The target is a Bartonella protein, the trimeric autotransporter adhesin YadA-like C-terminal membrane anchor domain-containing protein.

Target sequence: MKFETLSYVVEDVRKEARQAAAIGLAVSSLRYYDIPGSLSVSFGTGTWRSQSAIAFGAGYTSEDGNIRSNISVTSAGGHWGVGAGVTLRLR

Starting minibinder, 77 residues: SLSDFSPEVLAEMLREFLSVAEEQILSLPKKDGLAIAEPVEAVAARVYEAVRDPEQRRRIRELMREFRRFVEERARQ

Predicted starting complex, target first:
């Protein structure tokens, strides 16, 4: 009984770790145009050791090109996450 | 393909995406924030087109309406 419970927990943790890796691949595949005034949508997928993830995002570069912003959402195995970023051009 | 994923998962992902989008729109200068609304709505439209389940399509449509109202209110501020 305790052995079976521990084995189940270990397999679940292992699956979640693989899902997190797949999520990272999916989000890392998102690309946004960096052209003054551009608006972008992007979709990505990632697969790592039998686990798959999907991501989608939106991006913006200001008219003067000095501000970039993006937001994204990702999911694998019923889990999900969101992210957002702002990049300021200093030079 | 988006249609290869569960309609419920896609709808939930969209809900969270729109929630974060509202936060980011408010955190940026008004002009820059409002510019984000267009590509955000484009993503929502693509999710809506990929989801065939009637219940989840209705849920997504309502989320899109709520986001549109948020954007309109922000524009008036």
């Amino acid at each position: 009984m305790k052995f079976e419970t521990l084995s189940y927990v270990v397999e679940d943790v292992r699956k979640e770790a693989r899902q997190a890796a797949a999520i990272g691949l999916a989000v890392s595949s998102l690309r946004y145009y960096d052209i003054p005034g551009s608006l972008s949508v992007s979709f990505g997928t990632g697969t790592w050791r039998s686990q798959s993830a999907i991501a989608f995002g939106a991006g913006y570069t200001s008219e003067d090109g000095n501000i970039r912003s993006n937001i994204s959402v990702t999911s694998a195995g019923g889990h999900w996450g969101v992210g957002a970023g702002v990049t300021l051009r200093l030079r | 393909s988006l249609s290869d994923f569960s309609p419920e998962v896609l709808a939930e992902m969209l809900r969270e995406f729109l929630s974060v989008a509202e936060e980011q729109i408010l955190s940026l200068p008004k002009k820059d924030g409002l510019a984000i609304a267009e590509p955000v709505e484009a993503v929502a439209a693509r999710v809506y087109e990929a989801v065939r389940d009637p219940e989840q399509r209705r849920r997504i449509r309502e989320l899109m309406r709520e986001f549109r109202r948020f954007v309109e209110e922000r524009a008036r501020q």

All structures and effects on binding described here are computed, and none has been measured.

## Mutant 1: E16F + P39L

E16, on the binder's helix 1, rests against target W80, while P39, on helix 2, touches target L39 and A58. The predicted effect of replacing both is negative. The mutant has no reliable placement on the target, so its contacts are unknown. Either larger side chain could crowd the interface, but the pair cannot show which is responsible. The starting design stays.

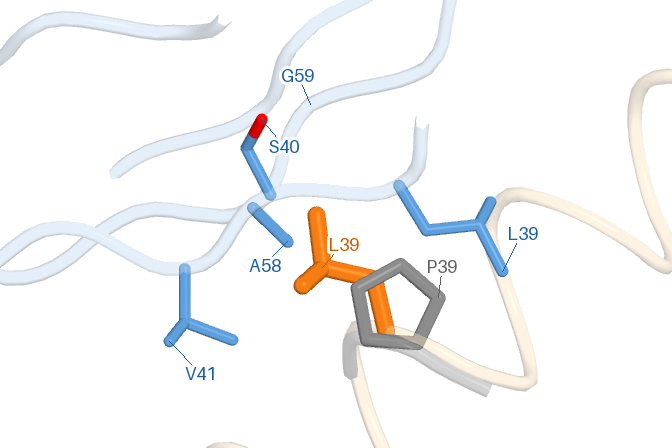
P39L, overlaid on the earlier design's pose near target L39, V41 and A58, with the old side chain in gray, the new one in orange and target residues in blue. Throughout, dashed lines are the polar contacts of just the one model drawn; a bond that most other predictions lack is treated as absent in the text.

## Mutant 2: A35Y

Binder A35 on helix 2 lies against the ring of target Y60. Putting tyrosine here has a negative predicted effect, and no dependable complex emerges. Pairing aromatic rings can be favorable, but it takes space, and a spot that suits a methyl group may have too little.

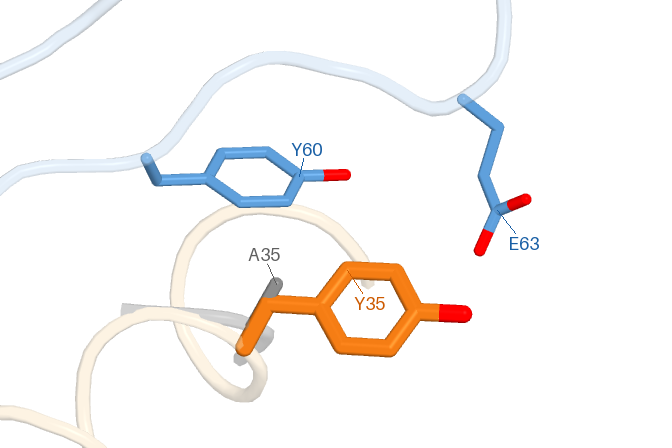
A35Y beside target Y60 and E63.

## Mutant 3: Q24M

Binder Q24 on helix 1 hydrogen bonds to target S69 and the backbone of G85, and also leans on target I71. With methionine, the predicted effect is negative. The binder's position becomes uncertain, so the explanation rests on chemistry: methionine has a similar reach but no amide, and probably cannot replace those hydrogen bonds.

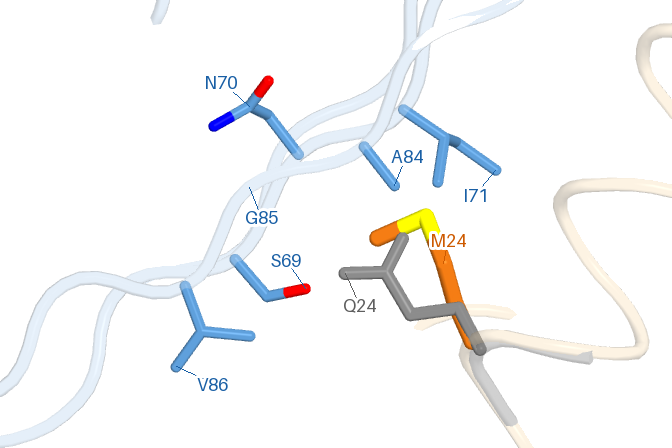
Q24M, superimposed on the earlier design's pose, with target S69, I71 and G85.

## Mutant 4: D32E

On helix 2, binder D32 sits against target Y60 and forms a hydrogen bond with it. Lengthening the side chain to glutamate gives a negative predicted effect, with no trustworthy bound arrangement to inspect. Since the charge is unchanged, geometry is the likelier cause. The extra methylene may carry the carboxylate past the point where it meets the tyrosine well.

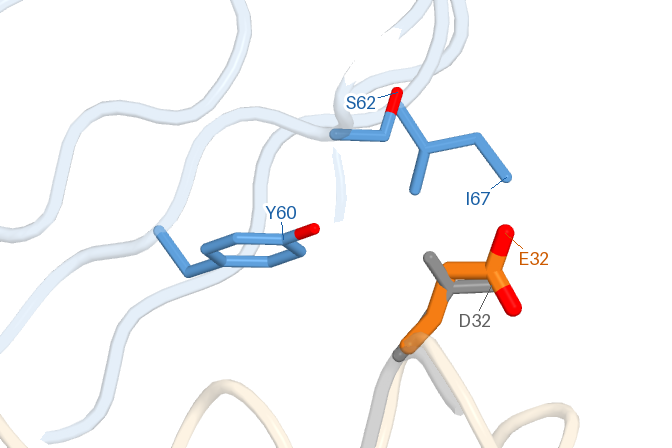
D32E with target Y60, S62 and I67.

## Mutant 5: Q24E

This substitution keeps the shape of binder Q24 but turns its amide, the partner of target S69 and the G85 backbone, into a carboxylate. The predicted effect is negative, and the complex cannot be modelled with confidence. Charged glutamate accepts hydrogen bonds but cannot donate them, and it is costly to remove from water. Either property could matter here.

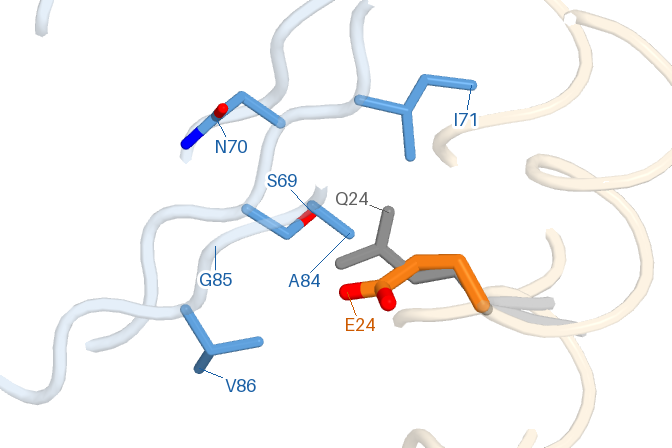
Q24E among target S69, I71, A84 and G85.

## Mutant 6: E16K

Here the charge is reversed at binder E16, which lies against target W80. The predicted effect is neutral, so the starting design remains the best design so far. Lysine touches W80 as glutamate did. This suggests that the contact depends on the hydrocarbon stem the two share and that the sign of the charge matters little.

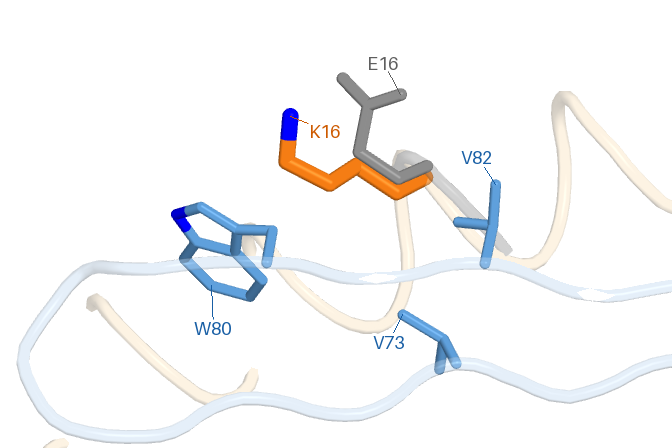
E16K near target V73, W80 and V82.

## Mutant 7: M13R + A42I

Binder M13 on helix 1 nestles among target I54, F56, V73, T74 and S75, whereas A42 on helix 2 only grazes target V41. Together the substitutions have a negative predicted effect and leave no convincing binding mode. Forcing arginine's charge into a largely nonpolar patch is a plausible cause, although the added bulk of isoleucine may also contribute.

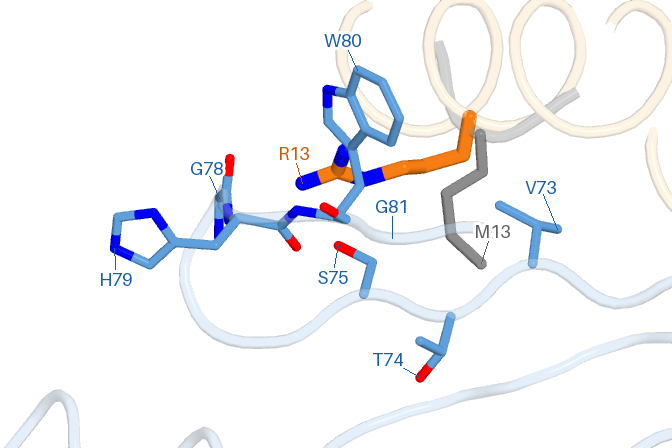
M13R, placed on the earlier design's pose, with target V73, T74, S75 and W80.

## Mutant 8: E16R + Q24V

Two helix 1 residues change: E16, next to target W80, and Q24, which hydrogen bonds to target S69 and G85. The predicted effect is negative, and the placement is too uncertain to read contacts from. Suspicion falls on Q24V, because position 16 tolerates lysine and valine has no polar group to offer, but this pair alone cannot settle it.

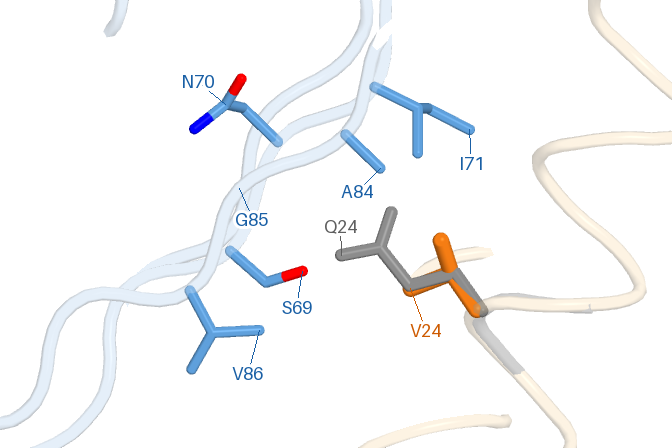
Q24V, overlaid on the earlier design's pose, beside target S69, I71 and G85.

## Mutant 9: E12Y

Binder E12 on helix 1 makes only glancing contact with target W80. Tyrosine in its place has a negative predicted effect, and the mutant finds no well-defined position on the target. The slight original contact does not explain this result.

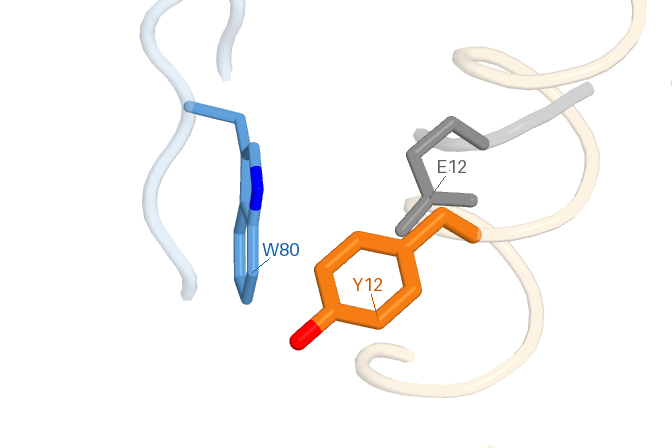
E12Y next to target W80.

## Mutant 10: V40L

Binder V40 on helix 2 meets target I71. For leucine, which is one carbon larger and branches farther from the backbone, the predicted effect is negative. There is no reliable complex to examine, but as both residues are hydrophobic, a mismatch of size or shape seems likely. The starting design is still the best design so far.

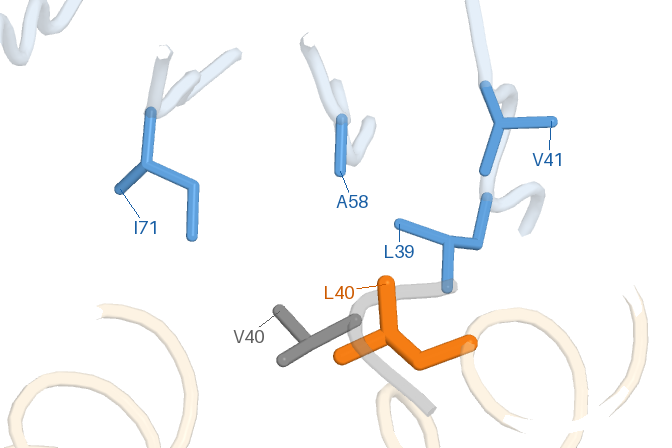
V40L with target L39, V41, A58 and I71.

## Mutant 11: I36L + P39A

These binder positions are about a turn apart on helix 2, where I36 touches target Y60 and P39 touches target L39 and A58. The predicted effect is positive, and both substitutions are carried forward.

Binder L36 keeps Y60 and also reaches target G59, while A39 retains the proline's partners. Elsewhere, binder V43 gains contact with target A58 and binder L2 loses target I54. Proline lacks the backbone NH that a regular helix needs, so alanine may steady helix 2. Leucine also favors helices more than isoleucine does and may fit the target strand better. Neither substitution is tested alone, so the credit belongs to the pair.

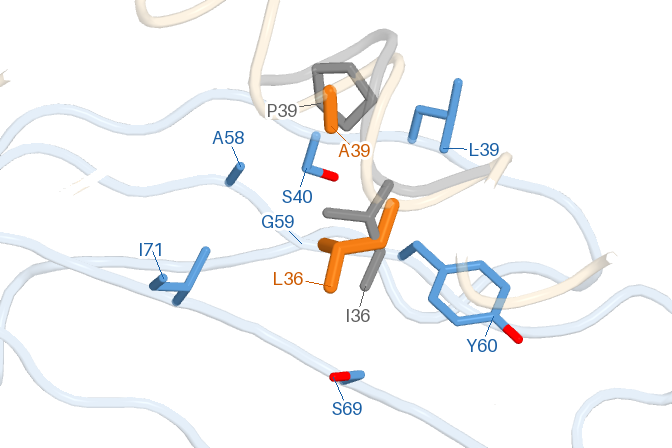
I36L + P39A facing target L39, A58, G59 and Y60.

## Mutant 12: V9E + E16L

On helix 1 of the new best design so far, V9 just brushes target S75 and E16 rests on target W80. Changing both has a negative predicted effect, and neither is kept. Binder E9 lightly touches target G78 and W80, L16 stays on W80, and binder E12 now settles against that ring too. These contacts offer no clear explanation. A new charge close to binder E12 might be unfavorable, but the role of leucine cannot be separated out.

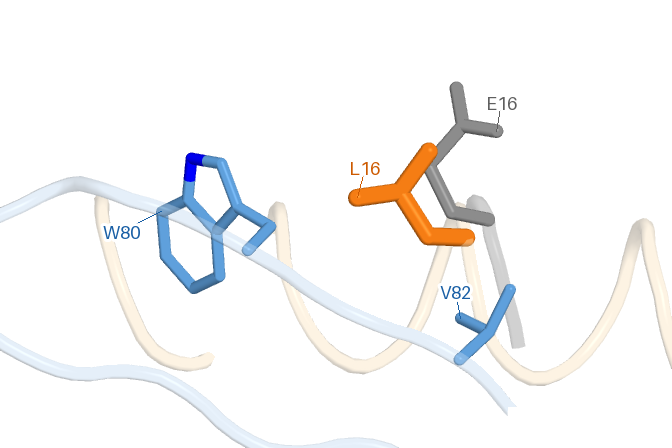
E16L beside target W80 and V82.

## Mutant 13: E16V

Binder E16, the neighbor of target W80, now changes to valine on its own. The predicted effect is positive, and E16V joins I36L + P39A in the best design so far. Valine keeps W80 and adds target V82. A compact nonpolar side chain probably covers this hydrophobic patch better than flexible, charged glutamate or lysine. Leucine and phenylalanine appear only alongside other substitutions, so they do not establish a size limit.

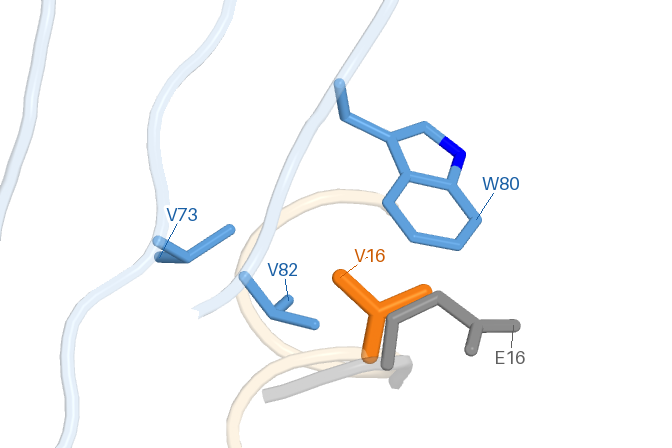
E16V with target V73, W80 and V82.

## Mutant 14: R15M + L36M

Binder R15 on helix 1 only skims target W80, and binder L36 at this stage contacts target G59, Y60 and I71. With methionine at both positions the prediction is essentially unchanged, so the pair is not adopted.

Binder M15 has no persistent target contact. M36 keeps the leucine's partners and extends to target A58, S69 and N70, and binder Q24 gains a hydrogen bond to the target N70 backbone. The wider contact may be offset by the cost of ordering a flexible methionine, or by losing the arginine.

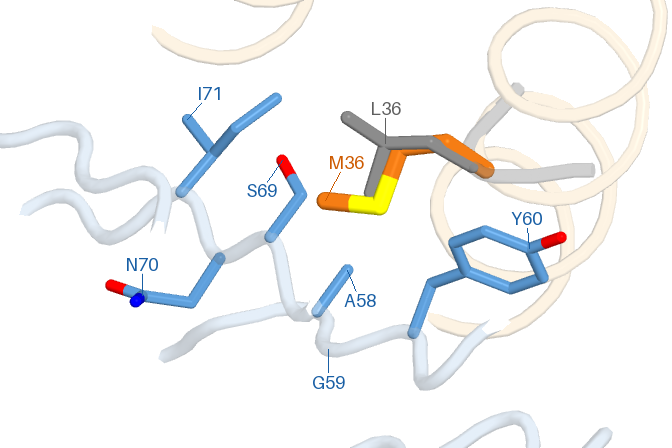
L36M among target A58, G59, Y60, S69, N70 and I71.

## Mutant 15: Q24V

This time valine is the only substitution, replacing the binder glutamine that touches target I71 and hydrogen bonds to S69 and the G85 backbone. Its predicted effect is negative. V24 still touches I71, but the hydrogen bonds are gone, and binder V20 loses its own contact with I71. Together with the methionine and glutamate results, this points to the neutral amide as the useful feature of Q24, which stays.

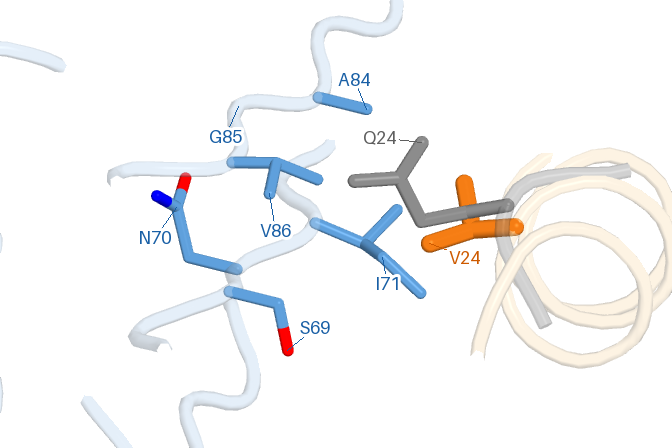
Q24V near target S69, I71, A84 and G85.

## Mutant 16: F5W + M13Y

Binder F5, in the loop before helix 1, contacts target I54, and binder M13 fits against target I54, F56, V73, T74 and S75. The predicted effect is strongly negative, with no credible bound structure, and both are dropped. A rigid tyrosine may be unable to follow a surface that methionine can bend along, and tryptophan could add crowding near I54. Their separate contributions are unknown.

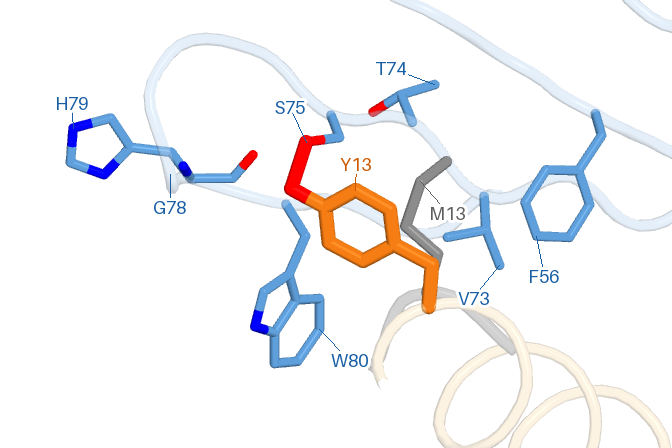
M13Y with target F56, V73, T74 and S75.

## Mutant 17: V20A

Binder V20 on helix 1 sits against target I71 and V82. Trimming it to alanine has a positive predicted effect, and the substitution is kept. A20 touches only V82, but other binder residues gain partners: A21 meets target I71, L28 meets target S69 and L36 meets target A58. Binder Q24 gives up its contact with I71. The smaller side chain may let the helices settle differently against the target, and alanine's strong preference for helices could also help.

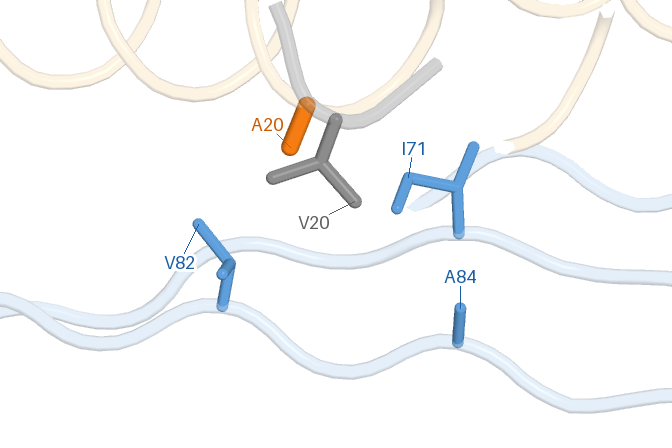
V20A beside target I71, V82 and A84.

## What the predictions favor

The best design overall is mutant 17, which carries E16V + V20A + I36L + P39A. Relative to the start, the predicted effect is strongly positive, and the interface is modelled with confidence.

Final sequence: SLSDFSPEVLAEMLRVFLSAAEEQILSLPKKDGLALAEAVEAVAARVYEAVRDPEQRRRIRELMREFRRFVEERARQ

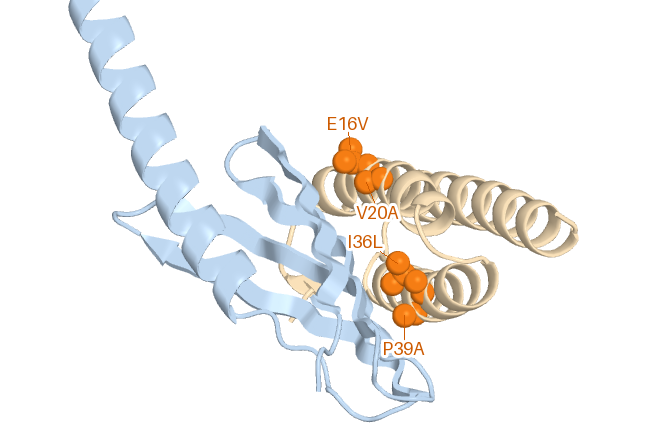
The whole final complex, with the target in pale blue, the binder in pale orange and side chains that differ from the start as orange spheres.

The predictions favor two helices laying a mostly nonpolar face across the target's strands. On helix 1, binder M13 and F17 cover the patch around target F56 and V73, though F17 is never varied. Position 16 does best with valine against target W80 and V82, and position 20 with a small alanine. On helix 2, the favored pair is leucine at 36, over target A58 to Y60 and I71, and alanine at 39, against target L39. Binder V43 and V47, also untested, add nonpolar contact with target F56.

The polar residues to preserve are binder Q24, whose amide reaches target S69 and the G85 backbone, and the short D32 at target Y60. The predictions disfavor replacing Q24 with a nonpolar or acidic residue, lengthening D32, enlarging V40 to leucine, and placing tyrosine at binder position 12 or 35. Charge or a rigid ring at binder position 13 also looks risky, though that evidence comes only from paired substitutions. Overall, predicted binding benefits more from compact, helix-compatible packing around the existing hydrogen bonds than from added bulk.